User: What surface does this minibinder cover on its target, a DUF6756 family protein from Pseudomonas?

Target sequence, possibly a single domain: MTDTDFTLPEELSKAFEDQGISYEEPTRKIEILSEIQAKFIIGNPRAWWISLSTAPTVRTFHDNTGHLHLCKLAPDHSGDIWFIIDEDNEEKLIFSAPLNKIPSVLENCRFFEYYMVDKDLKWIIAENDHGDLLLSQADSTQPLITP

Starting binder: MSEAEERQRAILYRRMRDGLIARLGADPERADRMVDRFLARNGSAETVREVLRLSRPAFRRFIRALA

A model of the two together, with the target as the first chain:
Amino acid sequence: MTDTDFTLPEELSKAFEDQGISYEEPTRKIEILSEIQAKFIIGNPRAWWISLSTAPTVRTFHDNTGHLHLCKLAPDHSGDIWFIIDEDNEEKLIFSAPLNKIPSVLENCRFFEYYMVDKDLKWIIAENDHGDLLLSQADSTQPLITP
Amino acid sequence: MSEAEERQRAILYRRMRDGLIARLGADPERADRMVDRFLARNGSAETVREVLRLSRPAFRRFIRALA
């Protein structure tokens, strides 16, 4: 088997399935993505992490291991979240999957920018290609001053 | 070179530089020289894409091997 010929959706499916991890694509993908964007994102940035509406808590991992800290960073560890993949001007992929399994999925994939979003839209976590792990919470008490 | 290929090369440069500093303790100037040397020898668009497609642990091993 060679990793070089898989598309990103194929690579993700293989990572979930080889580990027996439960996941599903939502039927209302466009509506869910629109709600997330309305809740957490200002304007229409090239990548969502650039323009988070509430100032994020940031931890930087230059050693490509930020994903191993997701469960510790997330405000709520239980249940499924929206797992969203955003790479190279492709249409965003979205899955419902258990939060506690996302680190192992990512460990078996190439690097890509992604988000984990609480299904009640209380928080969003991003990992960007600079090694930043960003957490933005909907009920932050710090106001944002929009330019 | 296409805009997409230029972006991929820039991403690989940054990830390699950061990895060399973080995992091997290279100072920033040495890290730059090591990445420049690698790309001069191996910097085809195909090779850049293949390195960027490495799994996270494979990329960490790749960085360690550059020492």

Reply: It covers a patch made largely of loops, with target residues His62 to Thr65, Arg110, Phe111, Asp129 and His130, bordered by helical His67 and Glu107. The surface mixes acidic groups with aromatic rings, and the binder meets it with helices 1, 3 and 4. All effects on binding described here are estimated from modeled structures, without experimental testing.

User: The first round changes the binder's arginine 7 to alanine in helix 1 and leucine 52 to methionine in helix 3. What happens?

Reply: Predicted binding is about the same, so the starting design remains the current lead. Ala7 gives up a salt bridge to target Asp88 but also escapes the like charge of target Arg46, which may offset the loss. Leu52 only grazes target Arg110, and Met52 makes no lasting contact.

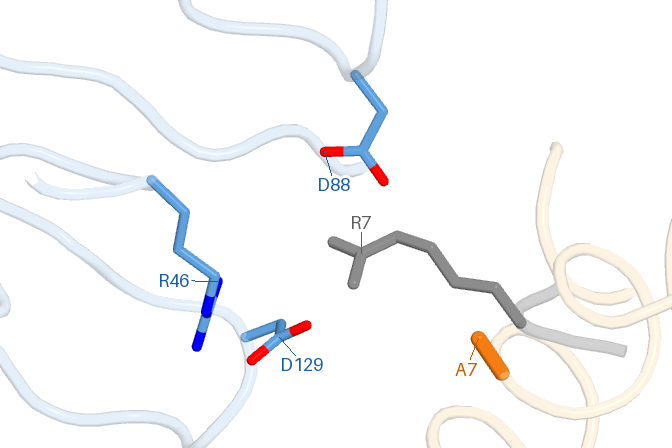
Arginine 7 to alanine near target Arg46, Asp88 and Asp129, with the old side chain gray, the new one orange and target residues blue. The close-ups each come from a single predicted structure, whose polar contacts are dashed; the text goes by what most predictions agree on, which may be fewer bonds.

User: What about arginine 15 to leucine with aspartate 18 to asparagine, both in helix 1?

Reply: This is a far better predicted binder and becomes the current lead. Leu15 rests against target Phe111, as arginine did, but offers the ring an uncharged, hydrophobic partner. Asn18 keeps the hydrogen bond to target His62 and adds one to the backbone of target His130, while removing a negative charge near an acidic surface. Binder Gly19 gains a backbone hydrogen bond with His62, though binder Arg14 loses its hydrogen bond to His130. Either mutation, or both, could supply the gain.

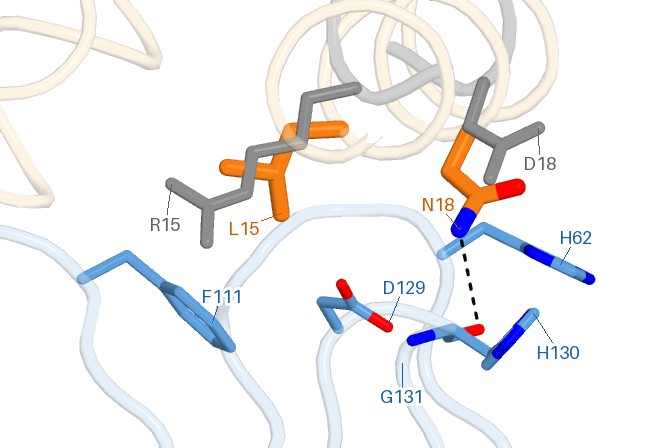
Arginine 15 to leucine and aspartate 18 to asparagine, with target His62, Phe111 and His130.

User: Next come leucine 15 to glutamate and, in the loop before helix 4, serine 55 to isoleucine.

Reply: The variant is predicted to bind far more weakly, and the lead stands. It has no reliable placement on the target, so any explanation is inference. Glutamate would put a charge against target Phe111 and near Asp129, while isoleucine might crowd target residues 107 to 110, which Ser55 just brushes.

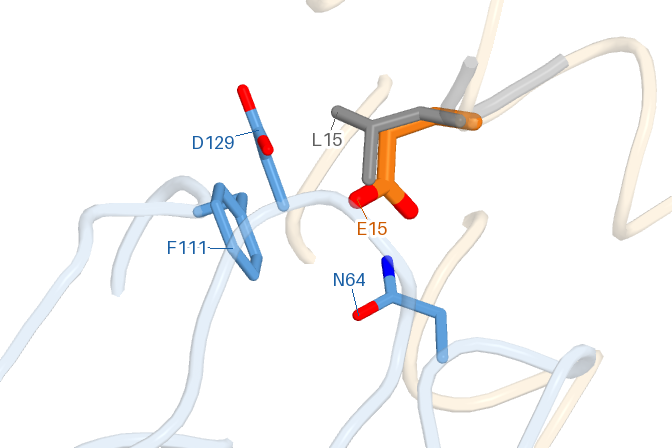
Leucine 15 to glutamate, laid onto the earlier design's pose, near target Asn64, Phe111 and Asp129.

User: How does arginine 53 to leucine in helix 3 fare with arginine 60 to proline in helix 4?

Reply: It is a much poorer predicted binder, so neither mutation stays. The model finds no dependable arrangement. In the lead, Arg53 pairs with target Asp5 and hydrogen bonds to the Phe6 backbone, while Arg60 pairs with target Glu107 and bonds to the Asn64 backbone. Neither replacement can do this, and proline may also disrupt the helix.

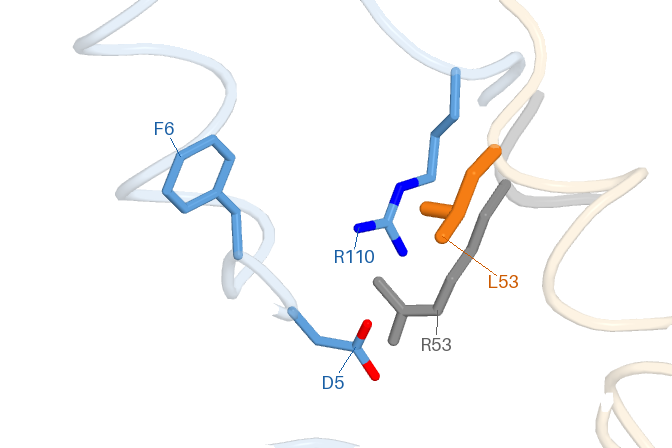
Arginine 53 to leucine, with target Asp5, Phe6 and Arg110.

User: And arginine 14 to lysine in helix 1, together with arginine 53 to lysine?

Reply: Weaker binding is predicted, and both arginines remain. Lys14 preserves the salt bridge to target Asp129 and the contact with His130. Lys53 still pairs with target Asp5 and is no longer close to the like charge of Arg110, but loses the Phe6 backbone bond. Arginine's broader hydrogen-bonding group may matter beyond its charge.

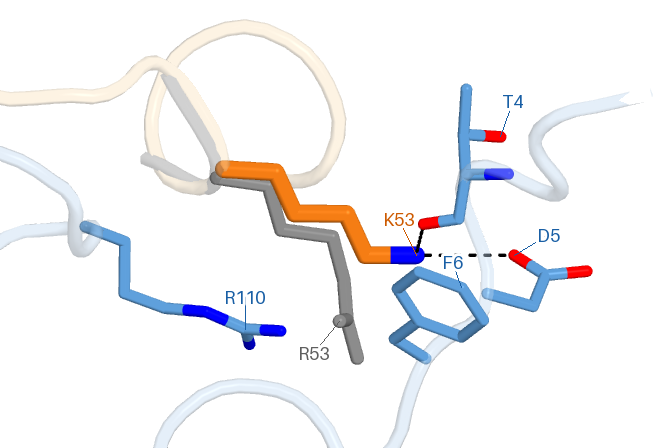
Arginine 53 to lysine beside target Asp5, Phe6 and Arg110.

User: What follows from glutamine 8 to arginine in helix 1 and proline 57 to arginine in helix 4?

Reply: The design is predicted to bind more tightly and takes over as the current lead. Pro57 simply lies against target Glu107. Arg57 adds a salt bridge and a backbone hydrogen bond there, using an amide hydrogen that proline lacks, and also bonds to target Asn108. Binder Ser55 and Arg56 gain packing nearby, although Gly19 loses its bond to target His62. Position 8 has no steady contact either way, so Arg57 is the likelier cause, though it is not tested alone.

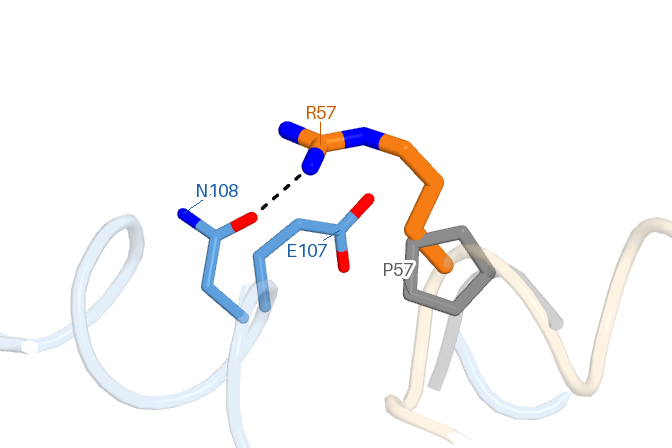
Proline 57 to arginine, with target Glu107 and Asn108.

User: Now alanine 4 to glutamate and arginine 23 to glutamate, in helix 1?

Reply: That gives a poorer predicted binder, and the lead is unchanged. Ala4 has no stable contact, whereas Glu4 sits near the like charge of target Asp88. Position 23 holds no lasting contact in either design. Repulsion from an acidic surface is a plausible reason.

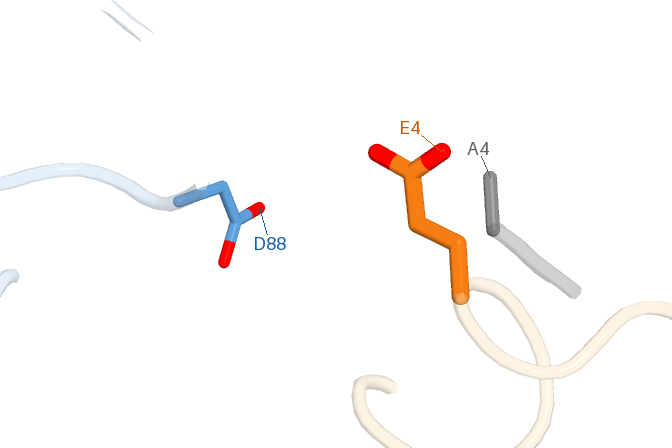
Alanine 4 to glutamate near target Asp88.

User: What does alanine 22 to glycine in helix 1 do alongside glutamate 50 to arginine in helix 3?

Reply: Predicted binding hardly changes, and the lead is kept. Gly22 loses alanine's packing against target His62 and Asp63 and its backbone bond to His62. Binder Gly19 regains such a bond and binder Phe59 meets target Asn64, perhaps compensating. Position 50 makes no steady contact before or after.

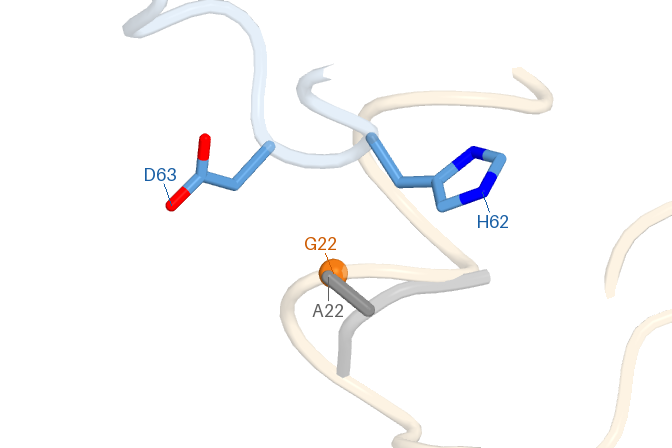
Alanine 22 to glycine, with target His62 and Asp63.

User: How about arginine 53 to tyrosine with arginine 60 to methionine?

Reply: This pair is predicted to bind more weakly and is dropped. Tyr53 lies against target Arg110 and hydrogen bonds to it, replacing a like-charge encounter, but the Phe6 backbone bond goes. Met60 cannot form the salt bridge to target Glu107 and only skims Asp63 and Asn64. The lost polar links seem to outweigh the new ones.

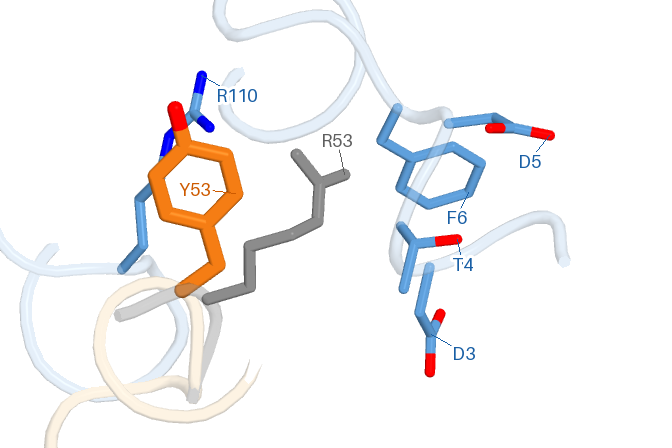
Arginine 53 to tyrosine among target Asp5, Phe6 and Arg110.

User: And glutamate 5 to aspartate in helix 1, paired with alanine 22 to glycine?

Reply: The prediction is essentially level with the lead, which stays. Neither acid at binder position 5 engages the target, and Gly22 again loosens contact with target His62 and Asp63. Two similar results suggest that alanine's methyl group contributes little.

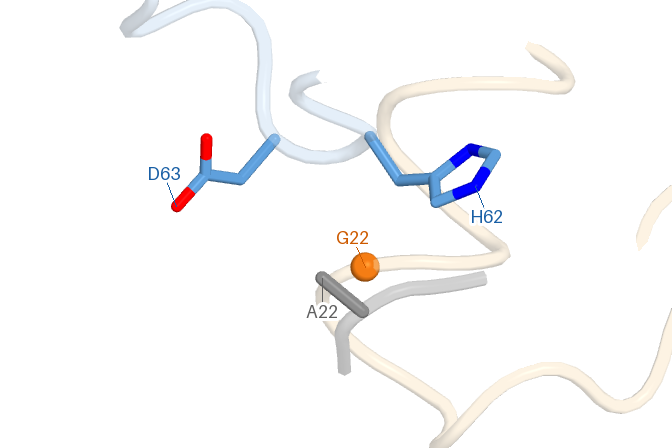
Alanine 22 to glycine beside target His62 and Asp63.

User: What comes of asparagine 18 to glycine and arginine 57 to phenylalanine?

Reply: The result is a poorer predicted binder, so both are discarded. Gly18 lacks the side chain that rests on target His62. Phe57 retains the packing and backbone bond with target Glu107, but not the salt bridge or the Asn108 hydrogen bond. Binder Arg56 also loses its bond to the target's Phe112 backbone. Any of these losses could contribute.

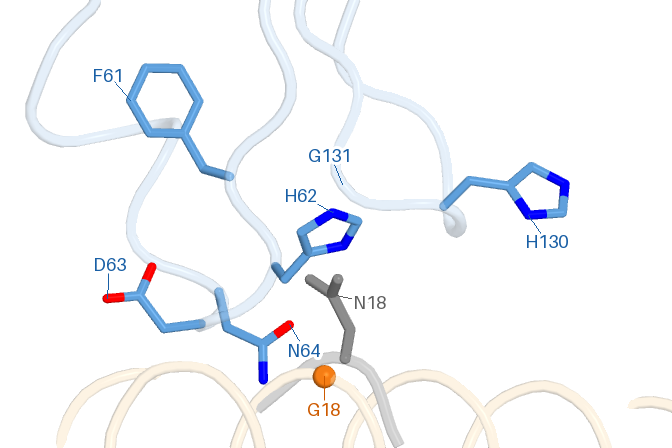
Asparagine 18 to glycine, with target His62, Asp63 and His130.

User: Then leucine 15 to phenylalanine, with phenylalanine 59 to tryptophan in helix 4?

Reply: Binding is predicted to be weaker, and the lead holds. Phe15 still meets target Phe111 and reaches Asp129, but leucine's backbone hydrogen bond to target Asn64 disappears. Trp59 presses on Asn64 where phenylalanine only brushes it, and binder Arg56 again loses the Phe112 bond. The larger side chains may nudge the binder out of position.

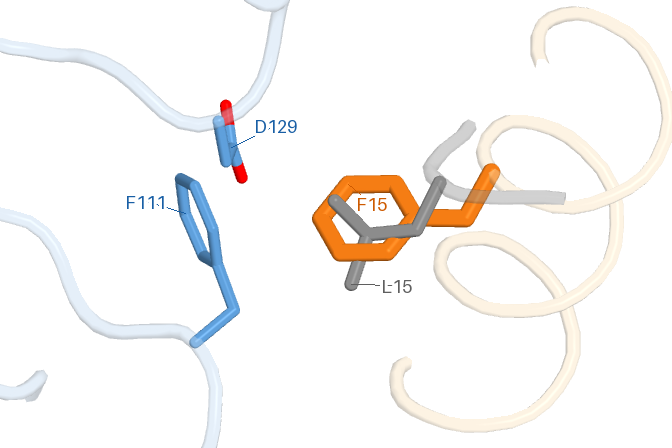
Leucine 15 to phenylalanine near target Phe111 and Asp129.

User: What is the effect of glycine 19 to leucine in helix 1 plus leucine 52 to valine?

Reply: The design is a far poorer predicted binder and is set aside. Gly19 lightly contacts the target's His62 to Asn64 loop, whereas Leu19 pushes hydrophobic bulk against Asp63. Val52 loses a faint contact with target Phe111, and binder Arg56 leaves target Leu106. Crowding at position 19 is plausible, but these modest shifts do not fully explain the drop.

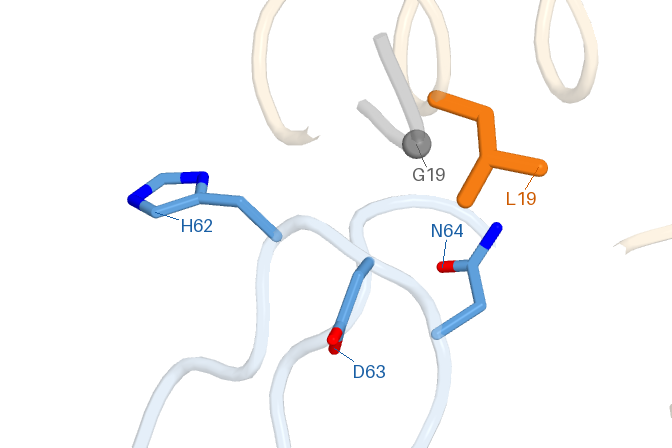
Glycine 19 to leucine, with target His62, Asp63 and Asn64.

User: And asparagine 18 to arginine with arginine 56 to glycine in helix 4?

Reply: Much weaker binding is predicted, leaving the lead in place. The complex cannot be modeled with confidence. In the lead, Arg56 lies among target Leu106, Glu107 and Phe111, hydrogen bonds to His67 and the Phe112 backbone, and forms a salt bridge with Glu127. Glycine would empty that site, and Arg18 might also be too long beside target His62.

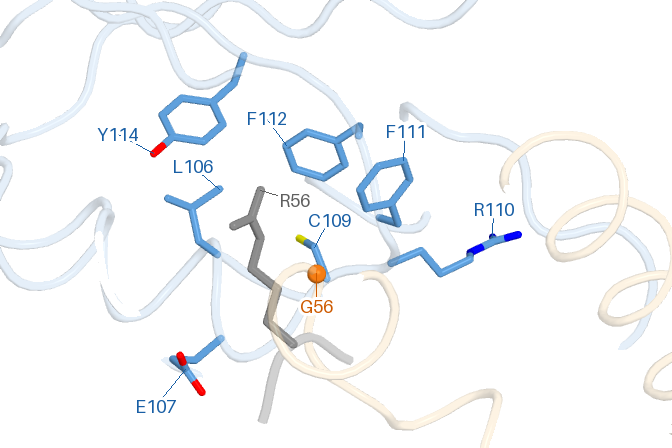
Arginine 56 to glycine amid target Leu106, Glu107, Phe111 and Phe112.

User: What about leucine 52 to phenylalanine and phenylalanine 59 to asparagine?

Reply: This is a much poorer predicted binder, and neither mutation carries forward. Phe52 grazes target Arg110 and Phe111 just as leucine does, while Asn59 loses a slight touch on target Asn64. Helix 1 gains contacts with target Asp129 and Asn64, though binder Ala22 no longer packs against His62. The contacts explain little here, and disturbed packing within the binder is one possibility.

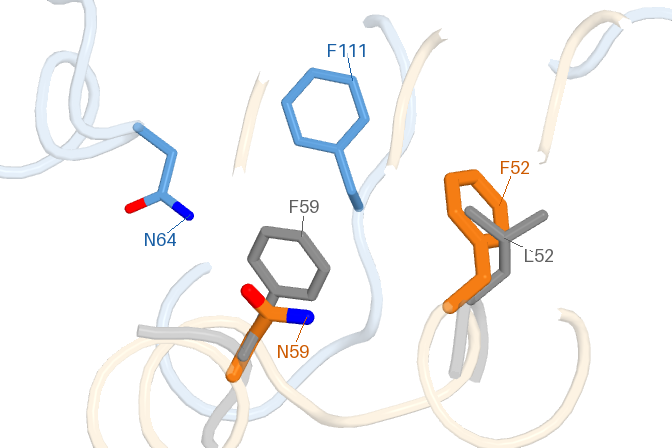
Leucine 52 to phenylalanine and phenylalanine 59 to asparagine, with target Asn64 and Phe111.

User: How do arginine 7 to tyrosine and arginine 56 to tyrosine fare?

Reply: They make a far poorer predicted binder, so the lead is retained. No trustworthy binding position emerges. Arg7 only brushes target Asp88, and its earlier replacement was tolerated, which points toward position 56. Tyrosine has bulk but lacks the charge to pair with target Glu127.

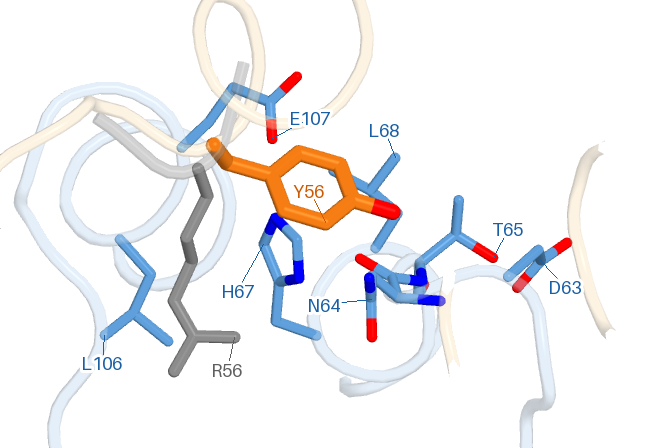
Arginine 56 to tyrosine, laid onto the earlier design's pose, near target His67, Leu106 and Glu107.

User: And leucine 52 to glutamate with arginine 60 to asparagine?

Reply: The variant is predicted to bind more weakly and does not replace the lead. Glu52 only skims target Arg110, forming no salt bridge. The short, neutral Asn60 gives up the salt bridge to target Glu107 and the packing against Asn64 and Thr65. New helix 1 contacts with target Asp63 and Asp129 apparently fail to compensate.

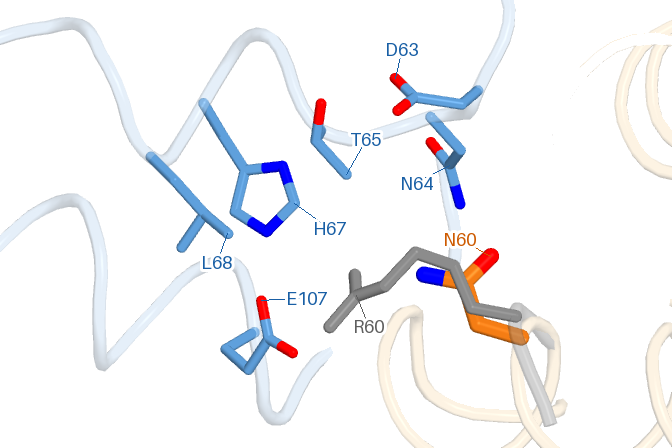
Arginine 60 to asparagine, with target Asn64, Thr65 and Glu107.

User: Which design comes out best, and what does this target want?

Reply: The best is the sixth round's design, a far better predicted binder than the start. It carries glutamine 8 to arginine, arginine 15 to leucine, aspartate 18 to asparagine and proline 57 to arginine.

Final binder: MSEAEERRRAILYRLMRNGLIARLGADPERADRMVDRFLARNGSAETVREVLRLSRRAFRRFIRALA

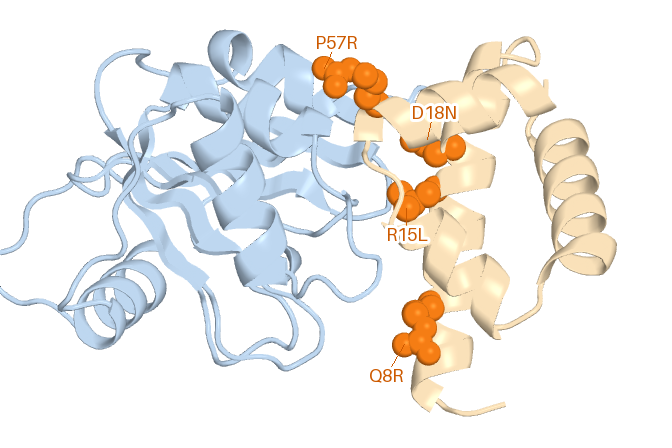
The final complex, with the target pale blue, the binder pale orange and side chains that differ from the start as orange spheres.

The predictions favor arginines on helix 4, with Arg56 reaching target Glu127, and Arg57 and Arg60 pairing with target Glu107. They also favor Arg53 at the target's Phe6 backbone and Arg14 at target Asp129. Along helix 1, they favor a medium-sized hydrophobic residue at 15 against target Phe111, a neutral amide at 18 beside target His62, and glycine at 19, while 22 tolerates alanine or glycine.

They disfavor added acids on helix 1, extra bulk at 15 or 19, and replacing those arginines or Phe59. Position 52 appears to accept leucine or methionine. Because every round combines mutations, these preferences for individual positions remain inferences.